The starting design is a 65-residue helical minibinder set against an AMMECR1 domain protein from Herpetosiphon. Every structure and every effect on binding described here is a computational prediction, not a measurement.

Target sequence: MPKQAALIVQDPLVVLARQAVNRFIRQGELLPVTEPLPSDQRRSQGVYVSLIKAGQLRGCVGSVQPQQASLAKEVIYMAVAAAVHDPRFRPVQLDELDQLSYIVDLVENLALLKNKAAHDPVAEGLRVQRGRNQGVVLPNTTGITTFEQQRQLAYQRAGLELTISATLERFQVRRIIELSGNYQETISL

Starting binder: REEILERFKEAFKELLERFGGGSEKIIKNMLKVFKVIAKDYLEDYGYSDEKIEEFAKEIKKLAKQ

Structure prediction before any mutation:
């Protein structure tokens, strides 16, 4: 057996998300942001963090507009929120921590939807807004393959009747998926 | 609307029990994360900043029980 296992390099943002969730679930603490920040973490950016357990969604929280001054803080707060403040799920338990995998979606290119016929809900997300109501559907959401399906879900999430006129925006995500532990163990170089 | 706020309250109760009723630091951290969600979800459902602060005070009372 080789003395050194091959390094499996995770993206820093999924490492950060995992560290944030573990710190909060174990200790009730928010992971501090250490200085200096890597250059790609200094800018403000909208983020969604998803937690996956046994191949199924365990929590997902985020925002298309950033709420923190840095991407690092955005990921930390959204990861913890996905773990404990997704109303579809109870807070993540201590004994679940080693069963989770993490996805960080970076929101990009948010703009008014100008061409519904060209919109592909697999490739792009949708935000519906009317006054203070909004609903967001991420790209490539399970069961959503048409614009009308995506619009209906976004309207539902906004609490809007389907006949109400609303502002439609489209966006893309850069999806960062955590490499699995089994995958990491299999890849030895 | 009111169902969503009750779900957040139940989550807070569970976390407080996990941390032994919660220290002031733990409660403050839980509320920081909650306010991130409240800005996007609860403001969209018409909850004012005052209502959100009222909820935070309610959570702090629960922690002292």
């Amino acid at each position: 057996m080789p003395k050194q296992a091959a390094l499996i390099v995770q993206d820093p943002l999924v490492v950060l998300a995992r560290q944030a969730v573990n710190r909060f679930i174990r200790q009730g603490e928010l992971l501090p942001v250490t200085e200096p920040l890597p250059s790609d973490q200094r800018r403000s950016q909208g983020v969604y963090v998803s937690l996956i357990k046994a191949g199924q969604l365990r929590g997902c929280v985020g925002s298309v507009q950033p709420q923190q001054a840095s991407l690092a803080k955005e990921v930390i707060y959204m990861a913890v929120a996905a773990a404990v403040h997704d109303p579809r799920f109870r807070p993540v338990q201590l004994d679940e921590l080693d069963q989770l995998s993490y996805i960080v979606d970076l929101v990009e290119n948010l703009a008014l939807l100008k061409n519904k016929a060209a919109h592909d809900p697999v490739a792009e997300g949708l935000r519906v807004q009317r006054g203070r109501n909004q609903g967001v559907v991420l790209p490539n959401t399970t069961g959503i393959t048409t614009f009308e399906q995506q619009r209906q879900l976004a309207y539902q999430r906004a609490g809007l009747e389907l006949t109400i006129s609303a502002t439609l925006e489209r966006f893309q995500v850069r999806r960062i998926i955590e490499l699995s532990g089994n995958y990491q163990e299999t890849i030895s170089l | 609307r009111e169902e969503i706020l009750e779900r957040f309250k139940e989550a807070f109760k569970e976390l407080l029990e996990r941390f032994g009723g919660g220290s002031e630091k733990i409660i403050k951290n839980m509320l920081k994360v909650f306010k991130v969600i409240a800005k996007d979800y609860l403001e969209d459902y018409g909850y004012s900043d005052e209502k959100i602060e009222e909820f935070a005070k309610e959570i702090k009372k629960l922690a002292k029980q």

Two binder helices form most of the interface. On the first, F8, A11 and L15 lie along the target stretch from V84 to P91, E14 forms a salt bridge with target R90, and F19 reaches target Q27 and G28. On the second, M30 meets target F24, while V33, F34, V36 and I37 cover the target helix running from Y77 to H85. Each variant is compared with the baseline, the best design so far.

The first variant is F19V+M30E, replacing the ring against target Q27 and G28 and the methionine on target F24. The binder is predicted to underperform the baseline by a wide margin, and no reliable pose emerges. Shrinking one hydrophobic side chain while charging another plausibly undoes this end of the interface, though their shares cannot be separated.

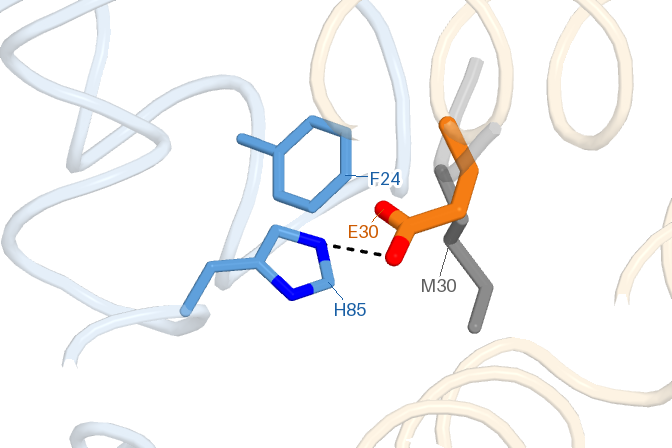
M30E near target F24 and H85, with the old side chain in gray, the new one in orange and target residues in blue. Throughout, dashed lines are the polar contacts of just the one model drawn; a bond that most other predictions lack is treated as absent in the text.

I37A trims an isoleucine that rests on target V61 and A81. Grafting it onto the baseline improves the predicted grip. A37 touches target H85 instead, and binder V33 shifts from H85 to target F24, while binder F12 and I26 lose contacts. The smaller side chain may let the second helix settle more comfortably. I37A is carried forward.

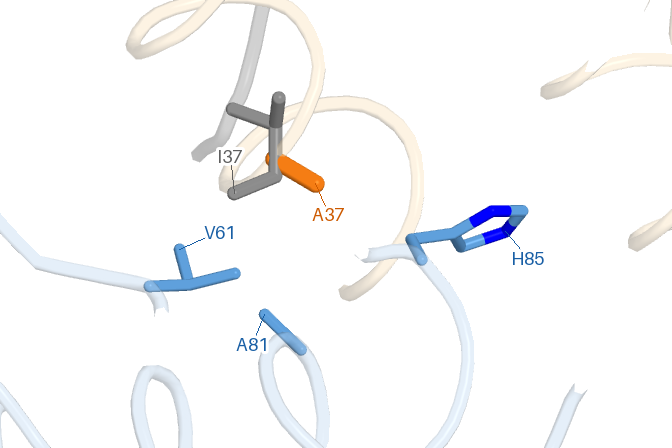
I37A with target V61, A81 and H85.

In D40Q+Y41F, the aspartate only grazes target V61 to S63 and Q67, whereas the tyrosine hydrogen-bonds to target D86 and the C60 backbone and leans on P87. The model leaves the interface about as strong as before. Q40 hydrogen-bonds to target S63 and the G62 backbone, and F41 sits against V61, D86 and P87. Either the gains offset the losses or neither matters much. The baseline stays.

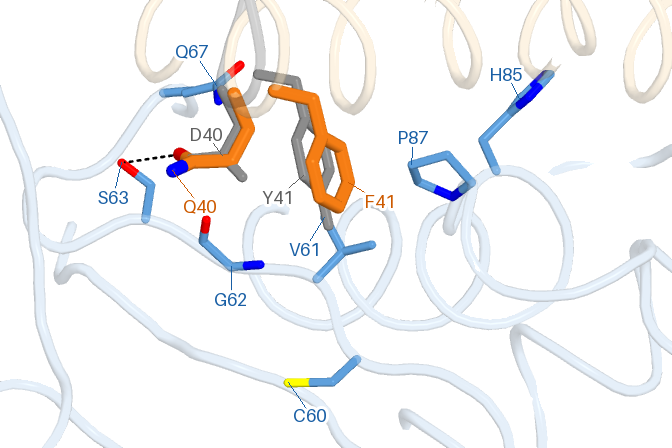
D40Q+Y41F with target C60 to S63, Q67, H85 and P87.

M30I puts a branched side chain in place of the methionine on target F24. With this substitution, the modelled complex weakens. I30 only brushes target F24 and H85, and binder V33 also loses F24. Hydrophobicity alone seems insufficient here, and methionine's reach and flexibility probably matter.

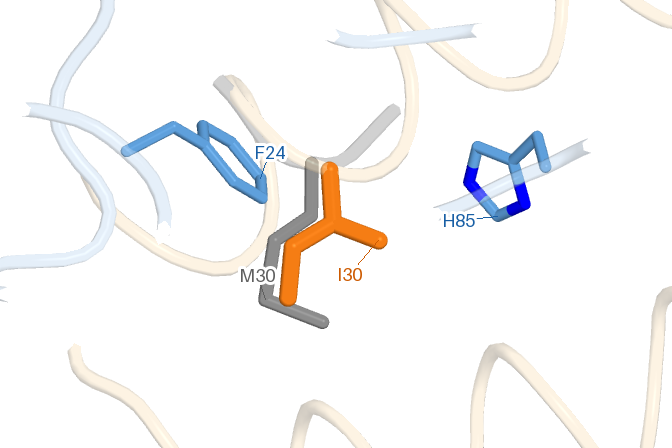
M30I with target F24 and H85.

F8H changes the ring that lies against target H85 and P87. The binder is predicted to underperform the baseline. H8 keeps H85 and adds a hydrogen bond to it, but loses P87. A polar bond is apparently poor compensation for a nonpolar face against the proline.

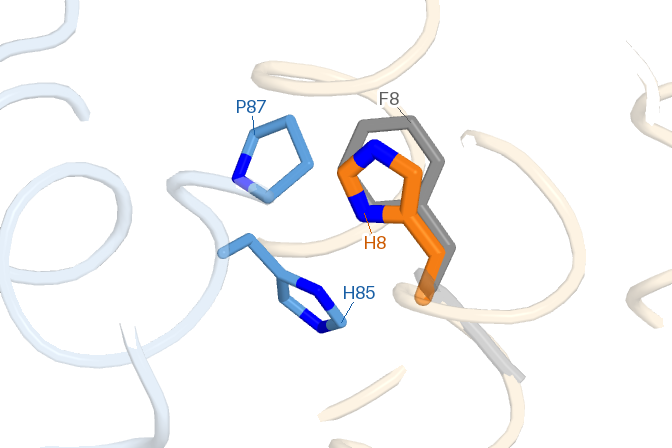
F8H with target H85 and P87.

V33P+D40Q replaces the valine on target F24, V80 and A81, along with the aspartate at the fringe of target G62. Adding the pair loosens the predicted grip. P33 contacts target L30, V80 and A81, Q40 merely skims G62, and binder R18 lets go of target Q93. Proline lacks the amide hydrogen a helix needs, making it the likelier cause, although this variant does not isolate it.

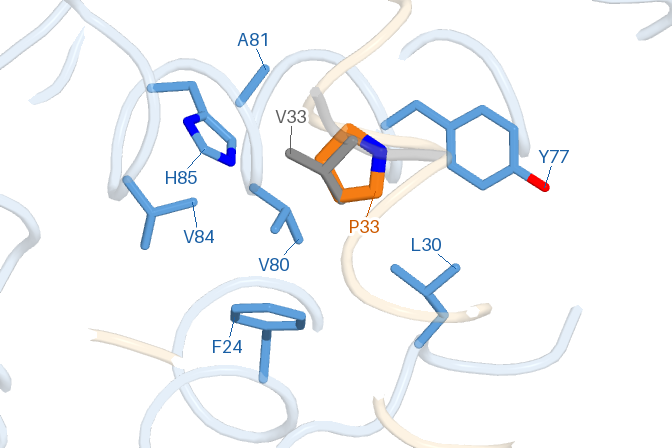
V33P with target F24, L30, V80, A81 and neighboring residues.

F12L+Y41E alters a phenylalanine that hardly reaches target H85 and the tyrosine that engages target C60, D86 and P87. The model says the interface weakens. L12 does contact H85, but E41 finds no lasting partner. Losing the ring and bringing a negative charge toward target D86 could explain this, though F12L may contribute.

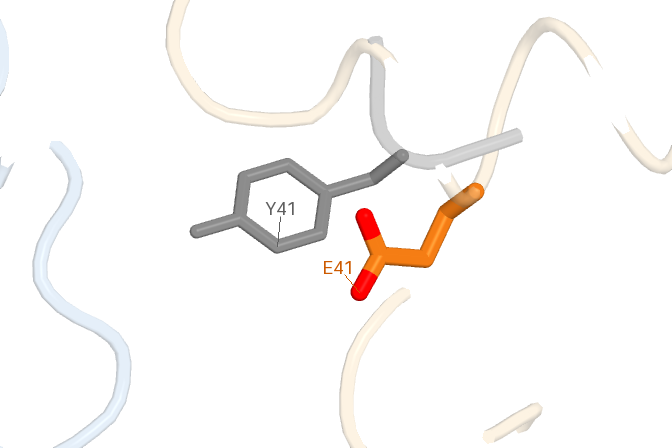
Y41E, with the old binder laid onto the new pose and no target residue close enough to draw.

Y41F+D44Q removes the same tyrosine's hydroxyl and changes the loop aspartate that hydrogen-bonds to target Q134. The complex is predicted to hold much as before. F41 stays on target D86 and P87, while Q44 sits loosely near Q134 and R157 to G159. Neither set of hydrogen bonds looks essential, and the baseline is unchanged.

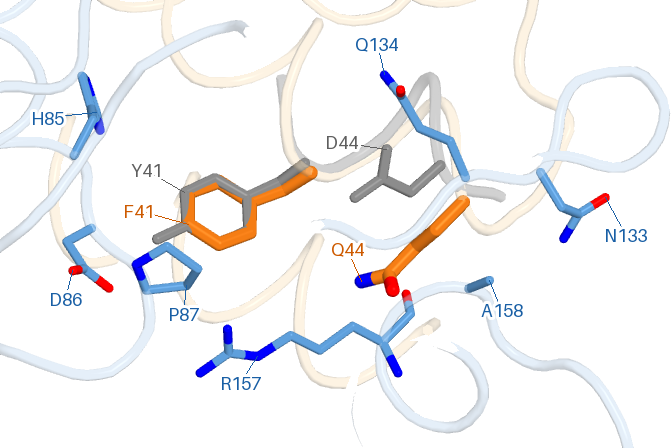
Y41F+D44Q with target D86, P87, Q134, R157 and neighboring residues.

V36P replaces a second-helix valine lying on target Y77 and M78. In the prediction, the binder falls behind the baseline. P36 touches target Q67 instead, and although some contacts form elsewhere, binder A37 loses target H85 and binder I4 loses target P87. The proline probably distorts the helix as well as giving up a hydrophobic patch.

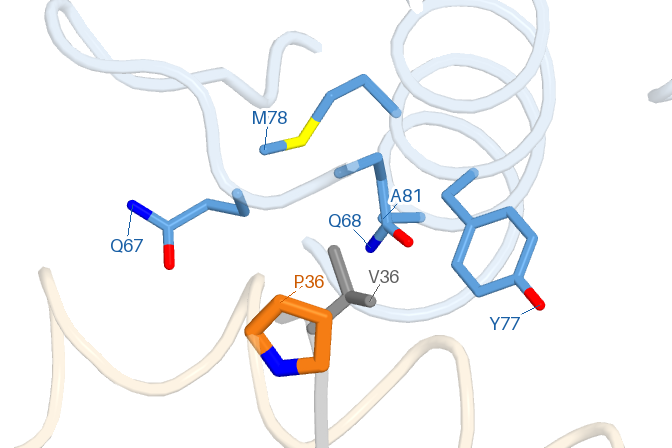
V36P with target Q67, Q68, Y77, M78 and A81.

F12R+L15W enlarges two first-helix residues, the phenylalanine at the edge of target H85 and the leucine on target V84 and P91. Together they sharply loosen the predicted grip. R12 hydrogen-bonds to H85 and W15 reaches target F24, G28 and P91, but binder R7 loses target P87 and binder E14 loses target P91 and Q93. The added bulk may lever the helix off that loop, and neither substitution can be blamed alone.

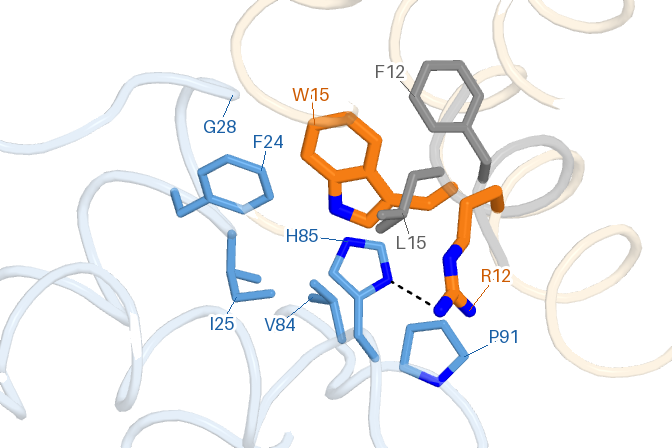
F12R+L15W with target F24, G28, V84, H85 and P91.

Y41F now comes alone, removing the hydroxyl that bonds to target C60 and D86. The modelled interface holds at about the baseline's level. F41 rests on target V61, D86 and P87. Set beside the glutamate variant, this suggests that the ring matters more than its hydroxyl. The baseline keeps its tyrosine.

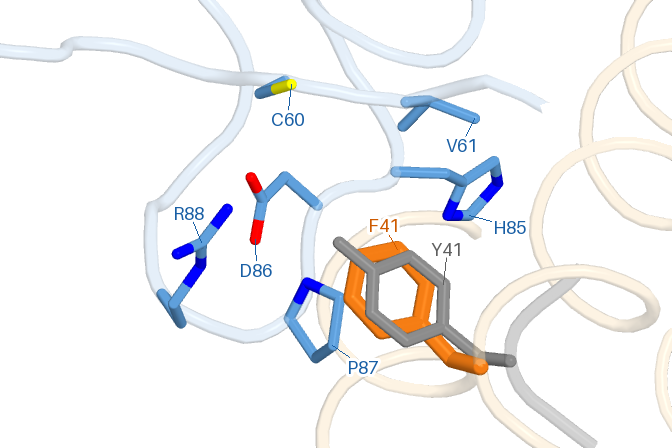
Y41F with target C60, V61 and H85 to R88.

F19S takes away the ring that covers target I25, Q27 and G28. Owing to this substitution, the predicted complex weakens. S19 makes no consistent contact with the target, presumably because it is too short to span the gap.

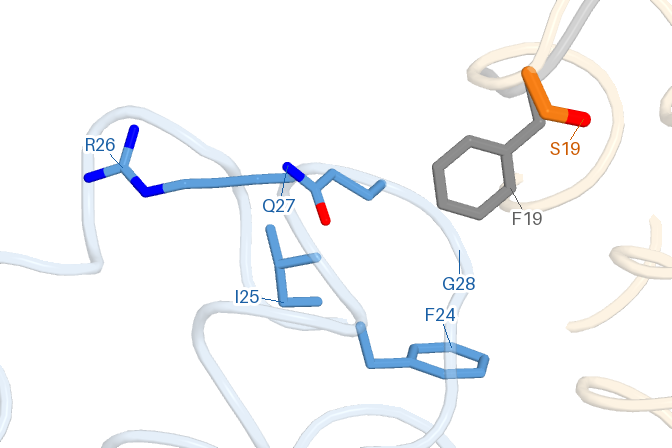
F19S with target F24 to G28.

F19H offers a smaller, polar ring at that same site over target I25, Q27 and G28. The binder is expected to underperform the baseline. H19 retains Q27 and G28 but loses I25. Taken with valine and serine, this points to a need for both size and hydrophobicity.

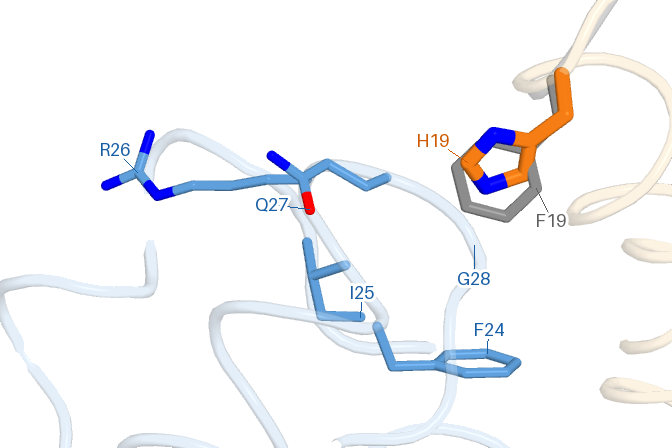
F19H with target F24 to G28.

F34M+D40Q changes the phenylalanine on target H85 and the aspartate that grazes target V61 to S63 and Q67. Grafting the pair onto the baseline tightens the predicted grip. M34 keeps H85 and Q40 hydrogen-bonds to the target G62 backbone. Binder F19, I26 and V36 gain target F24, G28 and A81 respectively, while a few other contacts lapse. A flexible methionine may fit H85 better, and glutamine reaches farther than aspartate. D40Q brought no gain in earlier pairings, but neither substitution is tested alone. Both are carried forward.

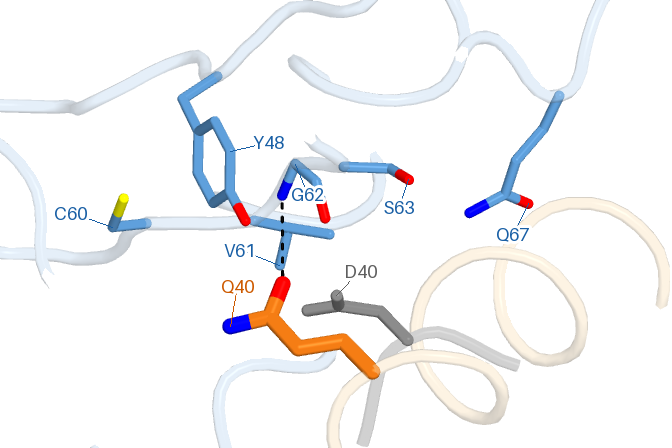
D40Q with target Y48, C60 to S63 and Q67.

V33P is tried alone on this baseline, where the valine touches target L30, V80 and A81. The model says the interface weakens. P33 keeps all three partners, yet farther along, binder D44 loses target Q134 and binder Y45 loses target G159. Proline probably disturbs the helix and shifts the loop that follows it.

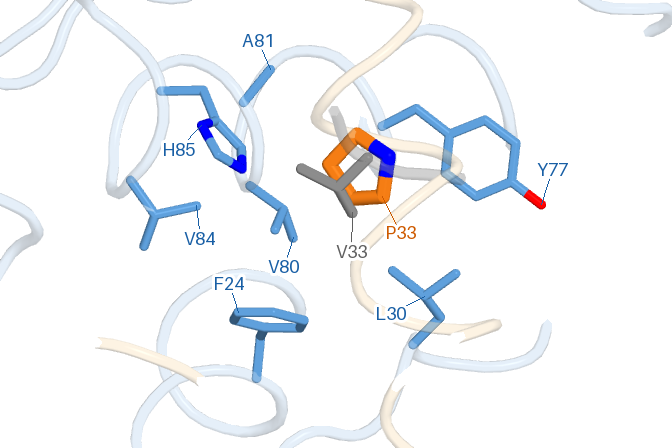
V33P with target F24, L30, V80, A81 and neighboring residues.

V33P+E43A combines that replacement of the valine on target L30, V80 and A81 with the trimming of a glutamate just within reach of target R132. The computed complex weakens. P33 keeps those contacts, A43 only skirts target R132 to Q134, and binder D44 again loses Q134. The result resembles that of proline alone, with no sign of rescue by alanine.

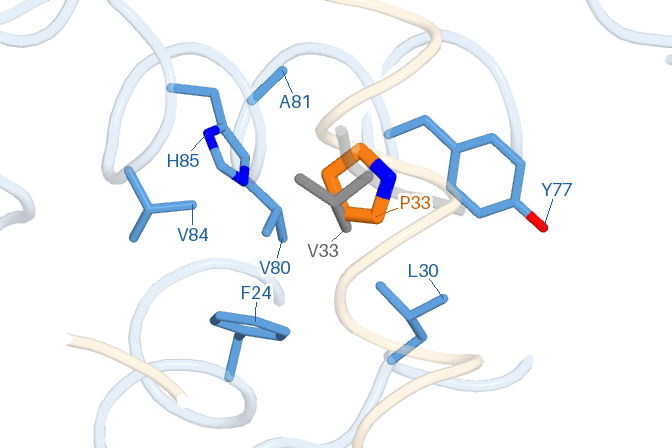
V33P with target F24, L30, V80, A81 and neighboring residues.

The best design is F34M+I37A+D40Q, predicted to bind far better than the start, with a confidently modelled interface.

Final binder: REEILERFKEAFKELLERFGGGSEKIIKNMLKVMKVAAKQYLEDYGYSDEKIEEFAKEIKKLAKQ

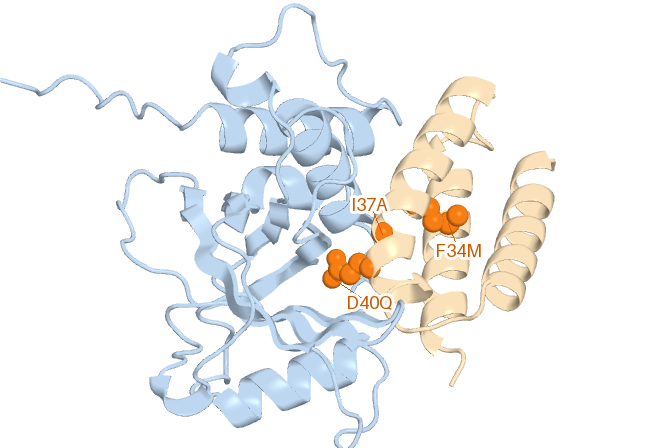
The final complex, with the target in pale blue, the binder in pale orange and side chains that differ from the start as orange spheres.

For this target, the predictions favor two unbroken helices laying nonpolar side chains over target F24 to L30, Y77 to H85, and P87 to P91. On the binder, they favor phenylalanine at 8 and 19, methionine at 30, valine at 33 and 36, and a small residue at 37. Position 41 accepts tyrosine or phenylalanine. Methionine at 34 and glutamine at 40, which reaches the target G62 backbone, are favored as a pair. The salt bridge from binder E14 to target R90 is present in both the starting and final designs but is never varied.

The predictions disfavor proline within the second helix, small or polar replacements for the rings at 8 and 19, and isoleucine at 30. On the evidence of paired substitutions only, they also argue against acidic residues at 30 and 41 and added bulk at 12 and 15. An extra hydrogen bond does not appear to repay the loss of well-fitted nonpolar contact.